# A nanobody against a Shewanella NIPSNAP protein

The nanobody covered a surface of the Shewanella NIPSNAP domain-containing protein where helices lie beside a strand, mixing hydrophobic patches with charged side chains.

Target sequence: MNVTCHVKYIINPDMIEEFEHYAQLWIPLVEKFGGQHHGYFLPSEGANDIALALFSFPSLADYETYRNESANDADCLAAFDYAKKHKFILRYERNFMRPILN

Starting nanobody: QVQLVETGGGLVQAGGSLRLSCVASGGIFSKMDLGWFRQAPGKERDFVAGIFYNNDFTYYQDSVKGRFTISRDNAKNTVYLQMNSLKPEDTAVYYCKADEFDLDEDLEFKLVWGRGTLVTVSS

All structures and binding outcomes here were predicted by computer, and none was measured. Numbering runs sequentially along each chain, with no antibody scheme.

At the start, the binder's framework and CDR2 loop set aromatic rings around target L60 and E64, while its CDR3 loop reached toward target F80, K84 and R94. Each mutant was built on the reference, the best design up to that point, and compared with it.

## CDR3 along the helices and strand

F109P put proline in place of a CDR3 phenylalanine that rested on target F80. In summary, the change was predicted to be neutral, and the reference stayed. In a shifted pose, proline touched target R67, A71 and F80, so its compact ring may have made up for the lost aromatic.

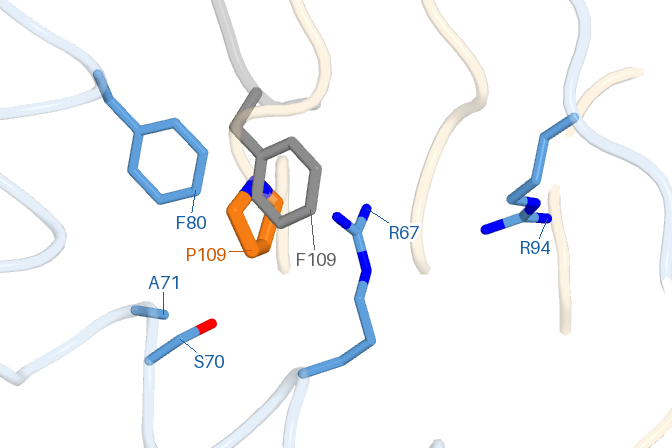
F109P near target R67, A71 and F80, with the old side chain gray, the new one orange and target residues blue. Dashes in these pictures mark polar contacts in a single prediction; only those that persist from model to model count as bonds in the text.

E105M replaced a CDR3 glutamate that grazed target L90. Predicted binding improved, and this mutant became the reference. Methionine lay against target I89, plausibly suiting that hydrophobic spot better than a charge. Binder D33 also gained a salt bridge to target R94, while binder L107 left target Y92.

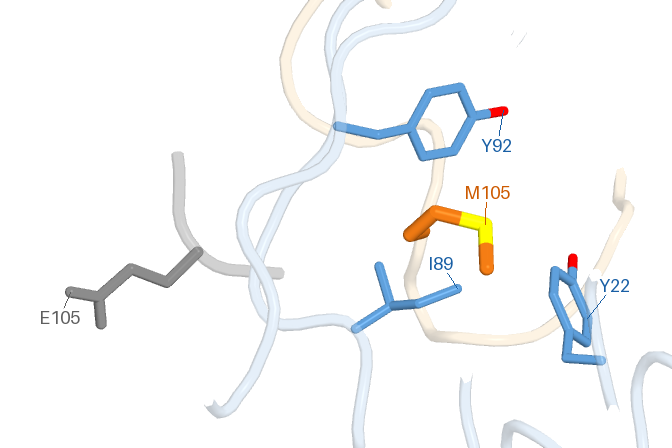
E105M near target Y22, I89 and Y92, with the old binder laid onto the new pose.

D99E lengthened a CDR3 aspartate that formed salt bridges with target R67 and R94. The computed verdict was reduced binding, and the mutant was dropped. Glutamate held only R67, and binder M105 lost target I89. The longer side chain apparently fitted this pose less well.

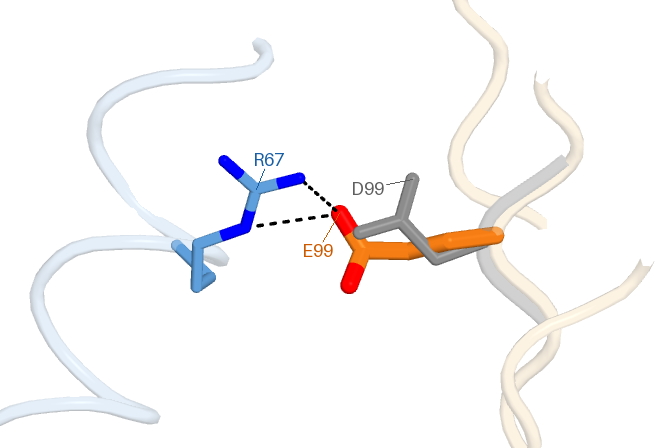
D99E beside target R67, with the old binder laid onto the new pose.

L107D put a charge at a CDR3 position that now had no stable target contact. It left predicted affinity about the same and was not kept. Aspartate only brushed target K84, so probably little was lost or gained.

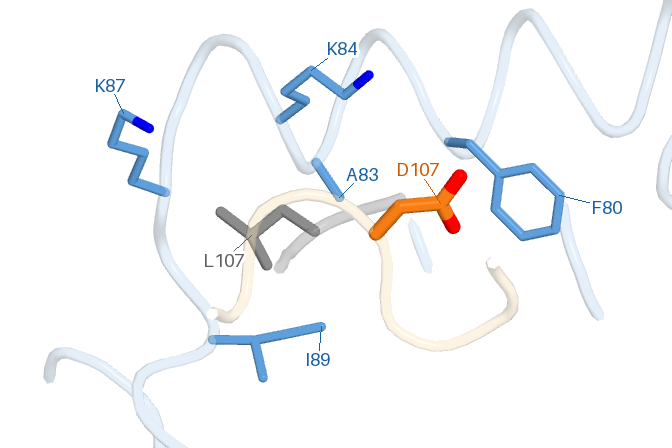
L107D near target A83, K84, K87 and I89.

## CDR2 at target L60 and F96

F52Q exchanged a CDR2 ring lying against target L60 and F96 for a polar amide. The mutant was expected to bind worse and was discarded. No reliable pose emerged, so it is only a guess that this arrangement of the interface needed the ring.

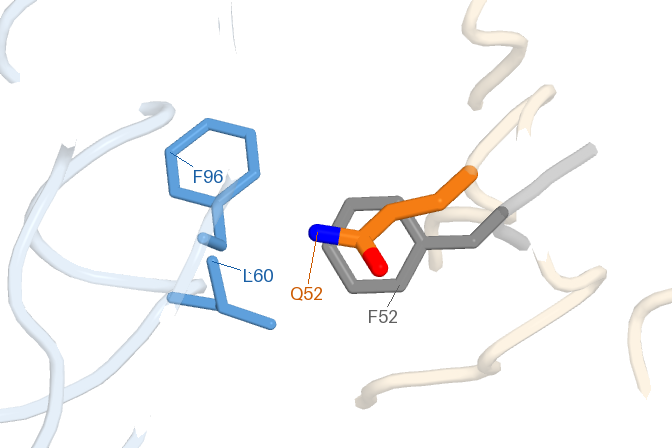
F52Q with target L60 and F96.

## CDR3 around target F80 and I89

D99E, F101W and L107Y came together in CDR3. D99 had bridged target R67 and R94, F101 had touched target E93, and L107 had lacked a steady partner. In sum, the prediction was a large improvement, giving a new reference.

The pose shifted. Tryptophan settled against target F80, A83, I89 and Y92. Tyrosine lay along target A83, K84, K87 and I89 and hydrogen-bonded to the I89 backbone. Glutamate bridged target R67 but sat near the like charge of target E64, and binder F52 and M105 left target L60 and I89, respectively. The larger rings may have buried more hydrophobic surface, though this mutant alone could not apportion credit.

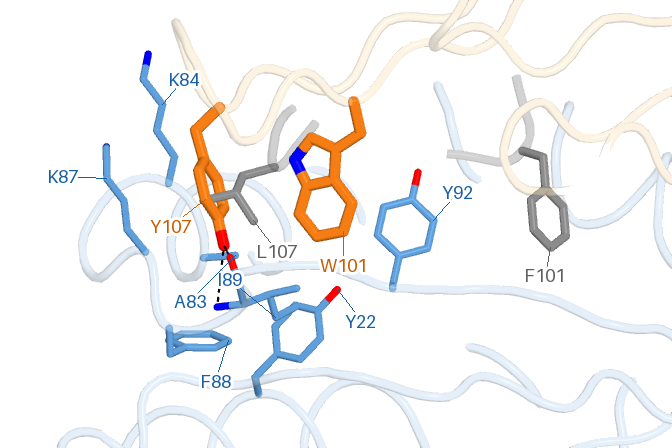
L107Y and F101W among target A83, K84, K87, I89 and Y92.

W101F took back the tryptophan that spanned target F80, A83, I89 and Y92. Predicted binding suffered greatly, so W101 stayed. Phenylalanine only skimmed A83 and Y92. This reversal isolated the tryptophan's contribution and suggested that the patch needed the breadth of an indole.

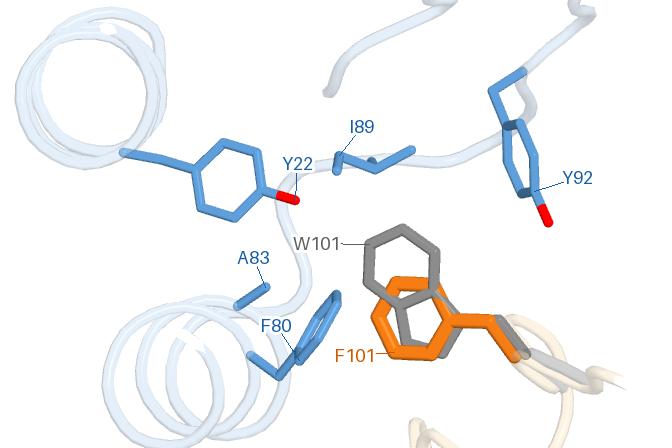
W101F near target F80, A83, I89 and Y92.

F109M replaced the CDR3 ring that now contacted target A71 and F80. The verdict was weaker predicted binding, and F109 remained. Methionine kept F80 but lost A71. Since proline had been tolerated earlier, a rigid ring may serve here better than a flexible chain.

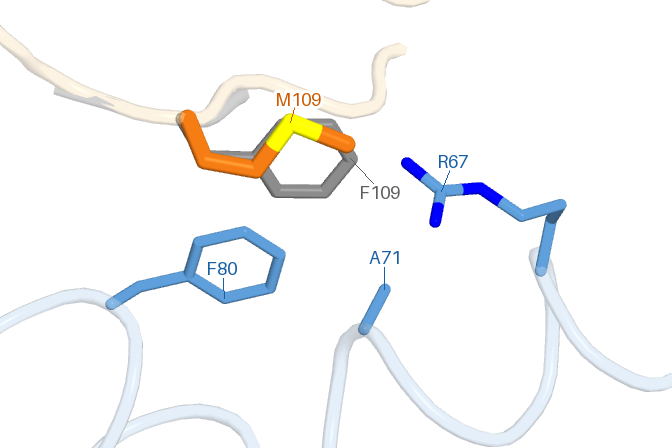
F109M near target R67, A71 and F80.

## CDR2 between helix and strand

Y59D removed a CDR2 tyrosine that lay on target L60, E64 and F96 and hydrogen-bonded to E64. It lowered predicted affinity sharply and was rejected. Aspartate retained only L60. The likely costs were lost packing, the lost hydrogen bond and a negative charge in the vicinity of E64.

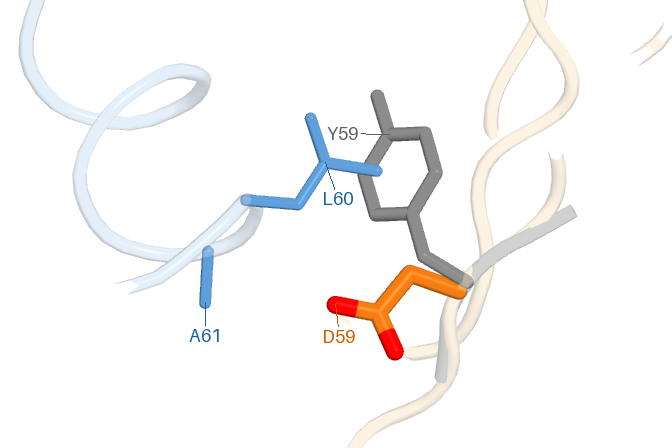
Y59D near target L60 and A61, with the old binder laid onto the new pose.

F52N put a small amide in place of the CDR2 ring, which now leaned on target R94 and F96. This mutant was expected to bind better and became the reference. Asparagine scarcely reached R94, but its neighbours engaged: binder Y53 met target Y92, binder N54 hydrogen-bonded to the target R94 backbone, and binder F57 met target N95. A smaller residue may have let the loop settle against the strand. Glutamine, which had fared worse, is longer and was tried before the pose shifted.

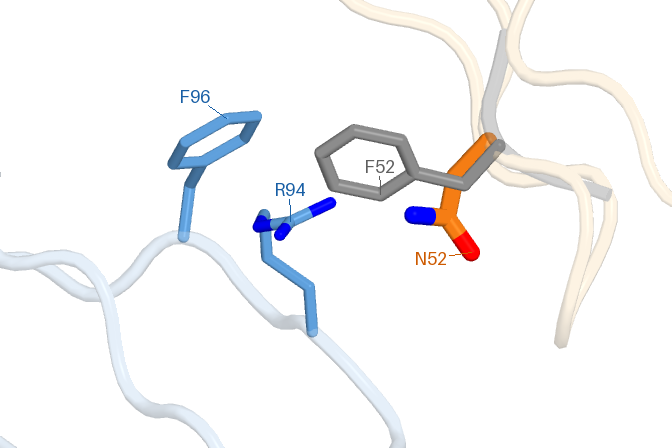
F52N beside target R94 and F96.

## CDR3 and CDR1 among the target's charged residues

D106S, F109Y and L111Y altered CDR3 together. D106 had grazed target K84, F109 had touched target R67, A71 and F80, and L111 had rested on target A71. Overall, the prediction was a large setback, and none was kept. Serine still grazed K84, while Y109 hydrogen-bonded to target R67 and Y111 to target E64. These added bonds did not explain the result, although burying polar groups can cost more than their bonds repay.

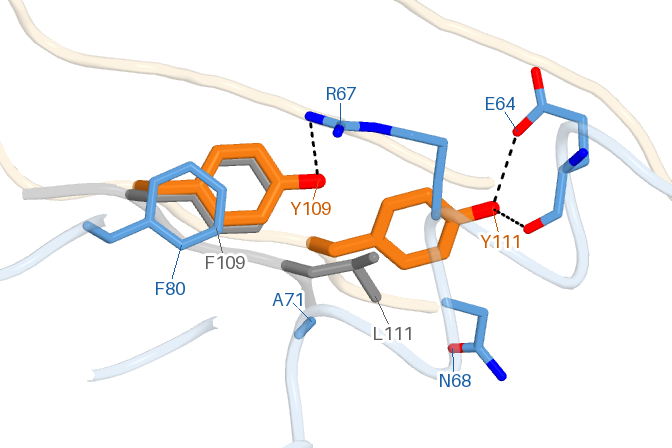
F109Y and L111Y near target E64, R67, N68, A71 and F80.

D33E in CDR1 came with L103Y and Y107Q in CDR3. D33 had paired with target R94, L103 had contacted target I89, R91 and Y92, and Y107 had covered target A83, K84, K87 and I89. Modelled binding suffered badly, and the reference stood. E33 kept the salt bridge, but Y103 lost R91 and Q107 merely brushed K84. Losing the ring at 107 was a plausible cause, though not an isolated one.

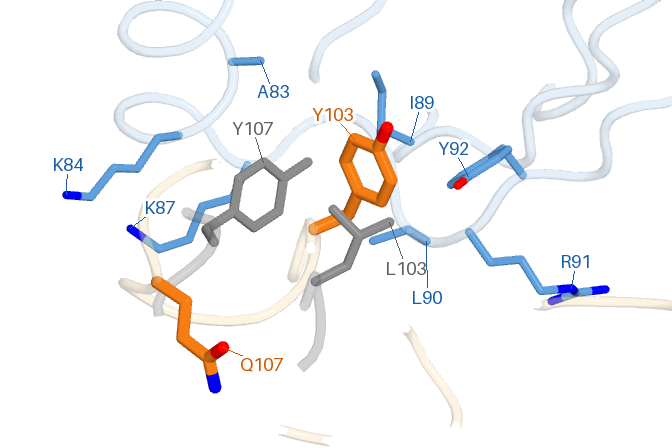
L103Y and Y107Q near target K84, K87, I89, R91 and Y92.

D33N neutralized the CDR1 aspartate paired with target R94. The computed verdict was greatly reduced binding, so D33 was retained. Asparagine found no lasting contact, and the pose moved. Because the two side chains are similar in size, the charge was probably what mattered.

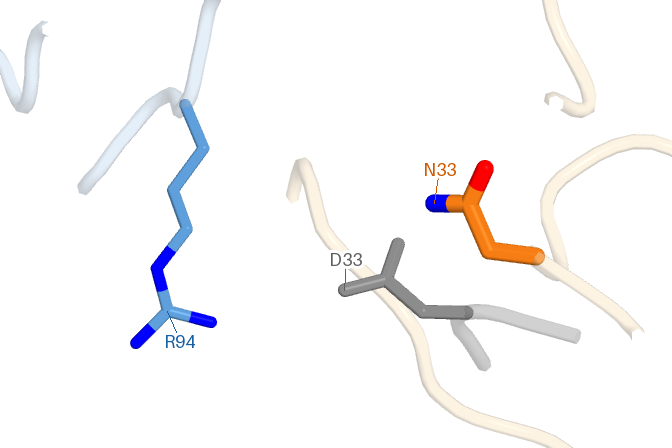
D33N beside target R94.

E100L and M105E changed two CDR3 residues that had no steady hold on the target. The pair raised predicted affinity and was carried forward as the reference. Neither new residue made a steady contact, so the contacts left the gain unexplained. Methionine had already lost target I89, which may be why it had become dispensable.

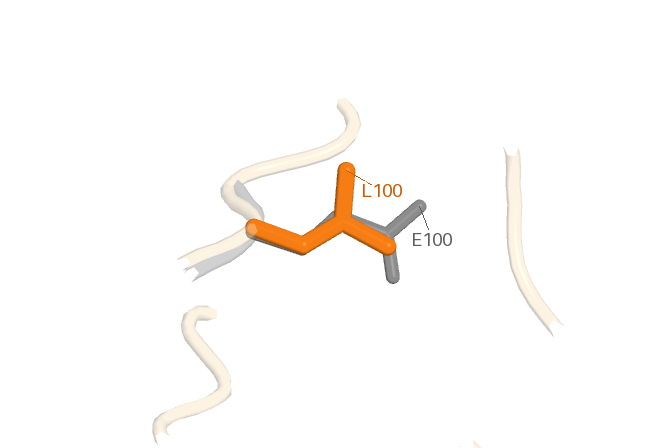
E100L, with no target residue close enough to be drawn.

K97T shortened a CDR3 lysine that formed a salt bridge with target E64 and a hydrogen bond with target N68. The mutant was expected to bind far worse and was set aside. Threonine reached neither partner. Lysine's length and charge probably both counted, especially with binder E99 close to the acidic target E64.

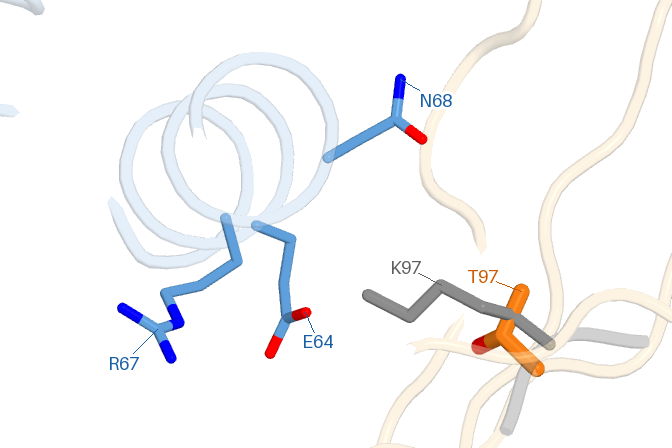
K97T near target E64, R67 and N68.

## The target strand and its adjoining loop

N52F, Y53G and N54S rewrote part of CDR2. N52 had skimmed target R94, Y53 had lain on target Y92 and bonded to its backbone, and N54 had touched target E93. Taken together, they were predicted to be neutral and were not adopted. Glycine lost Y92, but F52 regained target R94 and F96, S54 kept E93, and binder N55 bonded to the target R94 backbone. Gains and losses seemed to cancel.

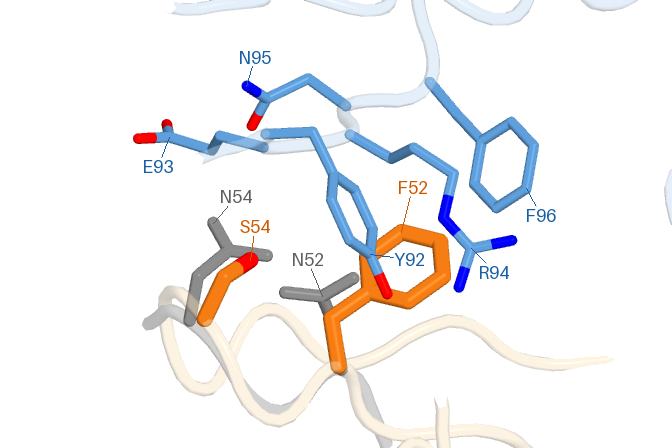
N54S and N52F along target Y92, E93, R94, N95 and F96.

Y107M replaced the CDR3 tyrosine that covered target A83, K84, K87 and I89. Predicted binding suffered, and Y107 stayed. Methionine kept K84 and K87 but lost A83 and I89, including the backbone hydrogen bond. The site apparently rewarded a ring carrying a hydroxyl.

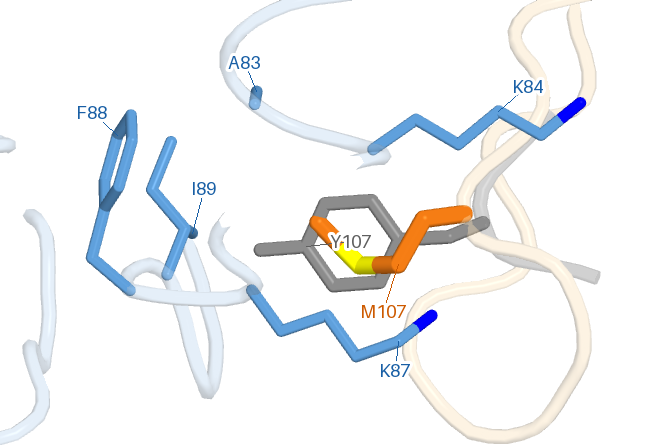
Y107M near target A83, K84, K87 and I89.

N54R and Y59I in CDR2 came with D106E in CDR3. N54 had touched target E93, Y59 had contacted target L60, E64 and F96, and D106 had grazed target K84. The verdict was much weaker predicted binding, and the reference held. There was no dependable pose to interpret. Removing Y59 was a reasonable suspect given Y59D, but the other substitutions could not be cleared.

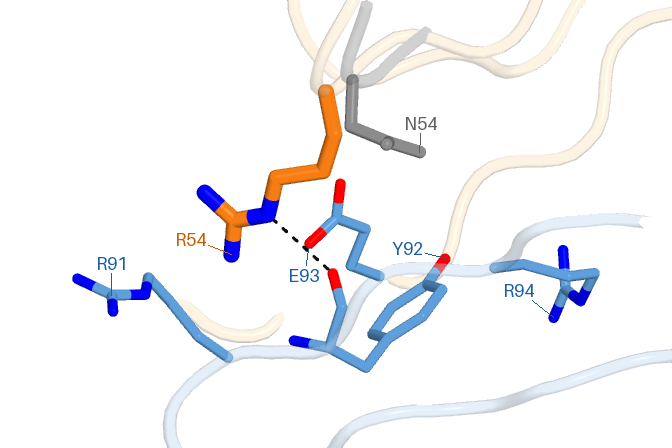
N54R with target R91, Y92, E93 and R94.

## The whole interface

The best design was the mutant made with E100L and M105E, and it was predicted to bind far better than the starting nanobody. It carried F52N, D99E, E100L, F101W and L107Y, with position 105 back at its original glutamate.

Final sequence: QVQLVETGGGLVQAGGSLRLSCVASGGIFSKMDLGWFRQAPGKERDFVAGINYNNDFTYYQDSVKGRFTISRDNAKNTVYLQMNSLKPEDTAVYYCKAELWDLDEDYEFKLVWGRGTLVTVSS

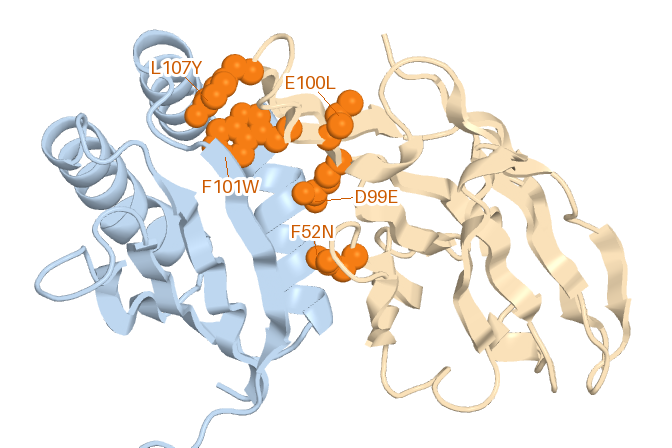
The final complex, with the target pale blue, the binder pale orange and side chains that differ from the start as orange spheres.

The predictions favored large aromatics in the binder's CDR3: tryptophan at 101 across target F80, A83, I89 and Y92, and tyrosine at 107 reaching the target I89 backbone. In CDR2 they favored tyrosine at 59, against target L60 and F96 and hydrogen-bonded to target E64. They also favored matched charges, with an acid at binder 33 for target R94 and lysine at binder 97 for target E64.

Other preferences depended on context. Binder positions 52 to 54 accepted more than one arrangement along the strand, and E99 was unfavorable alone but tolerated alongside W101 and Y107. The predictions argued against shrinking the binder's aromatics at 59, 101 and 107, neutralizing 33 or 97, placing methionine at 109, or counting on extra hydrogen bonds to the target's helix to improve a design.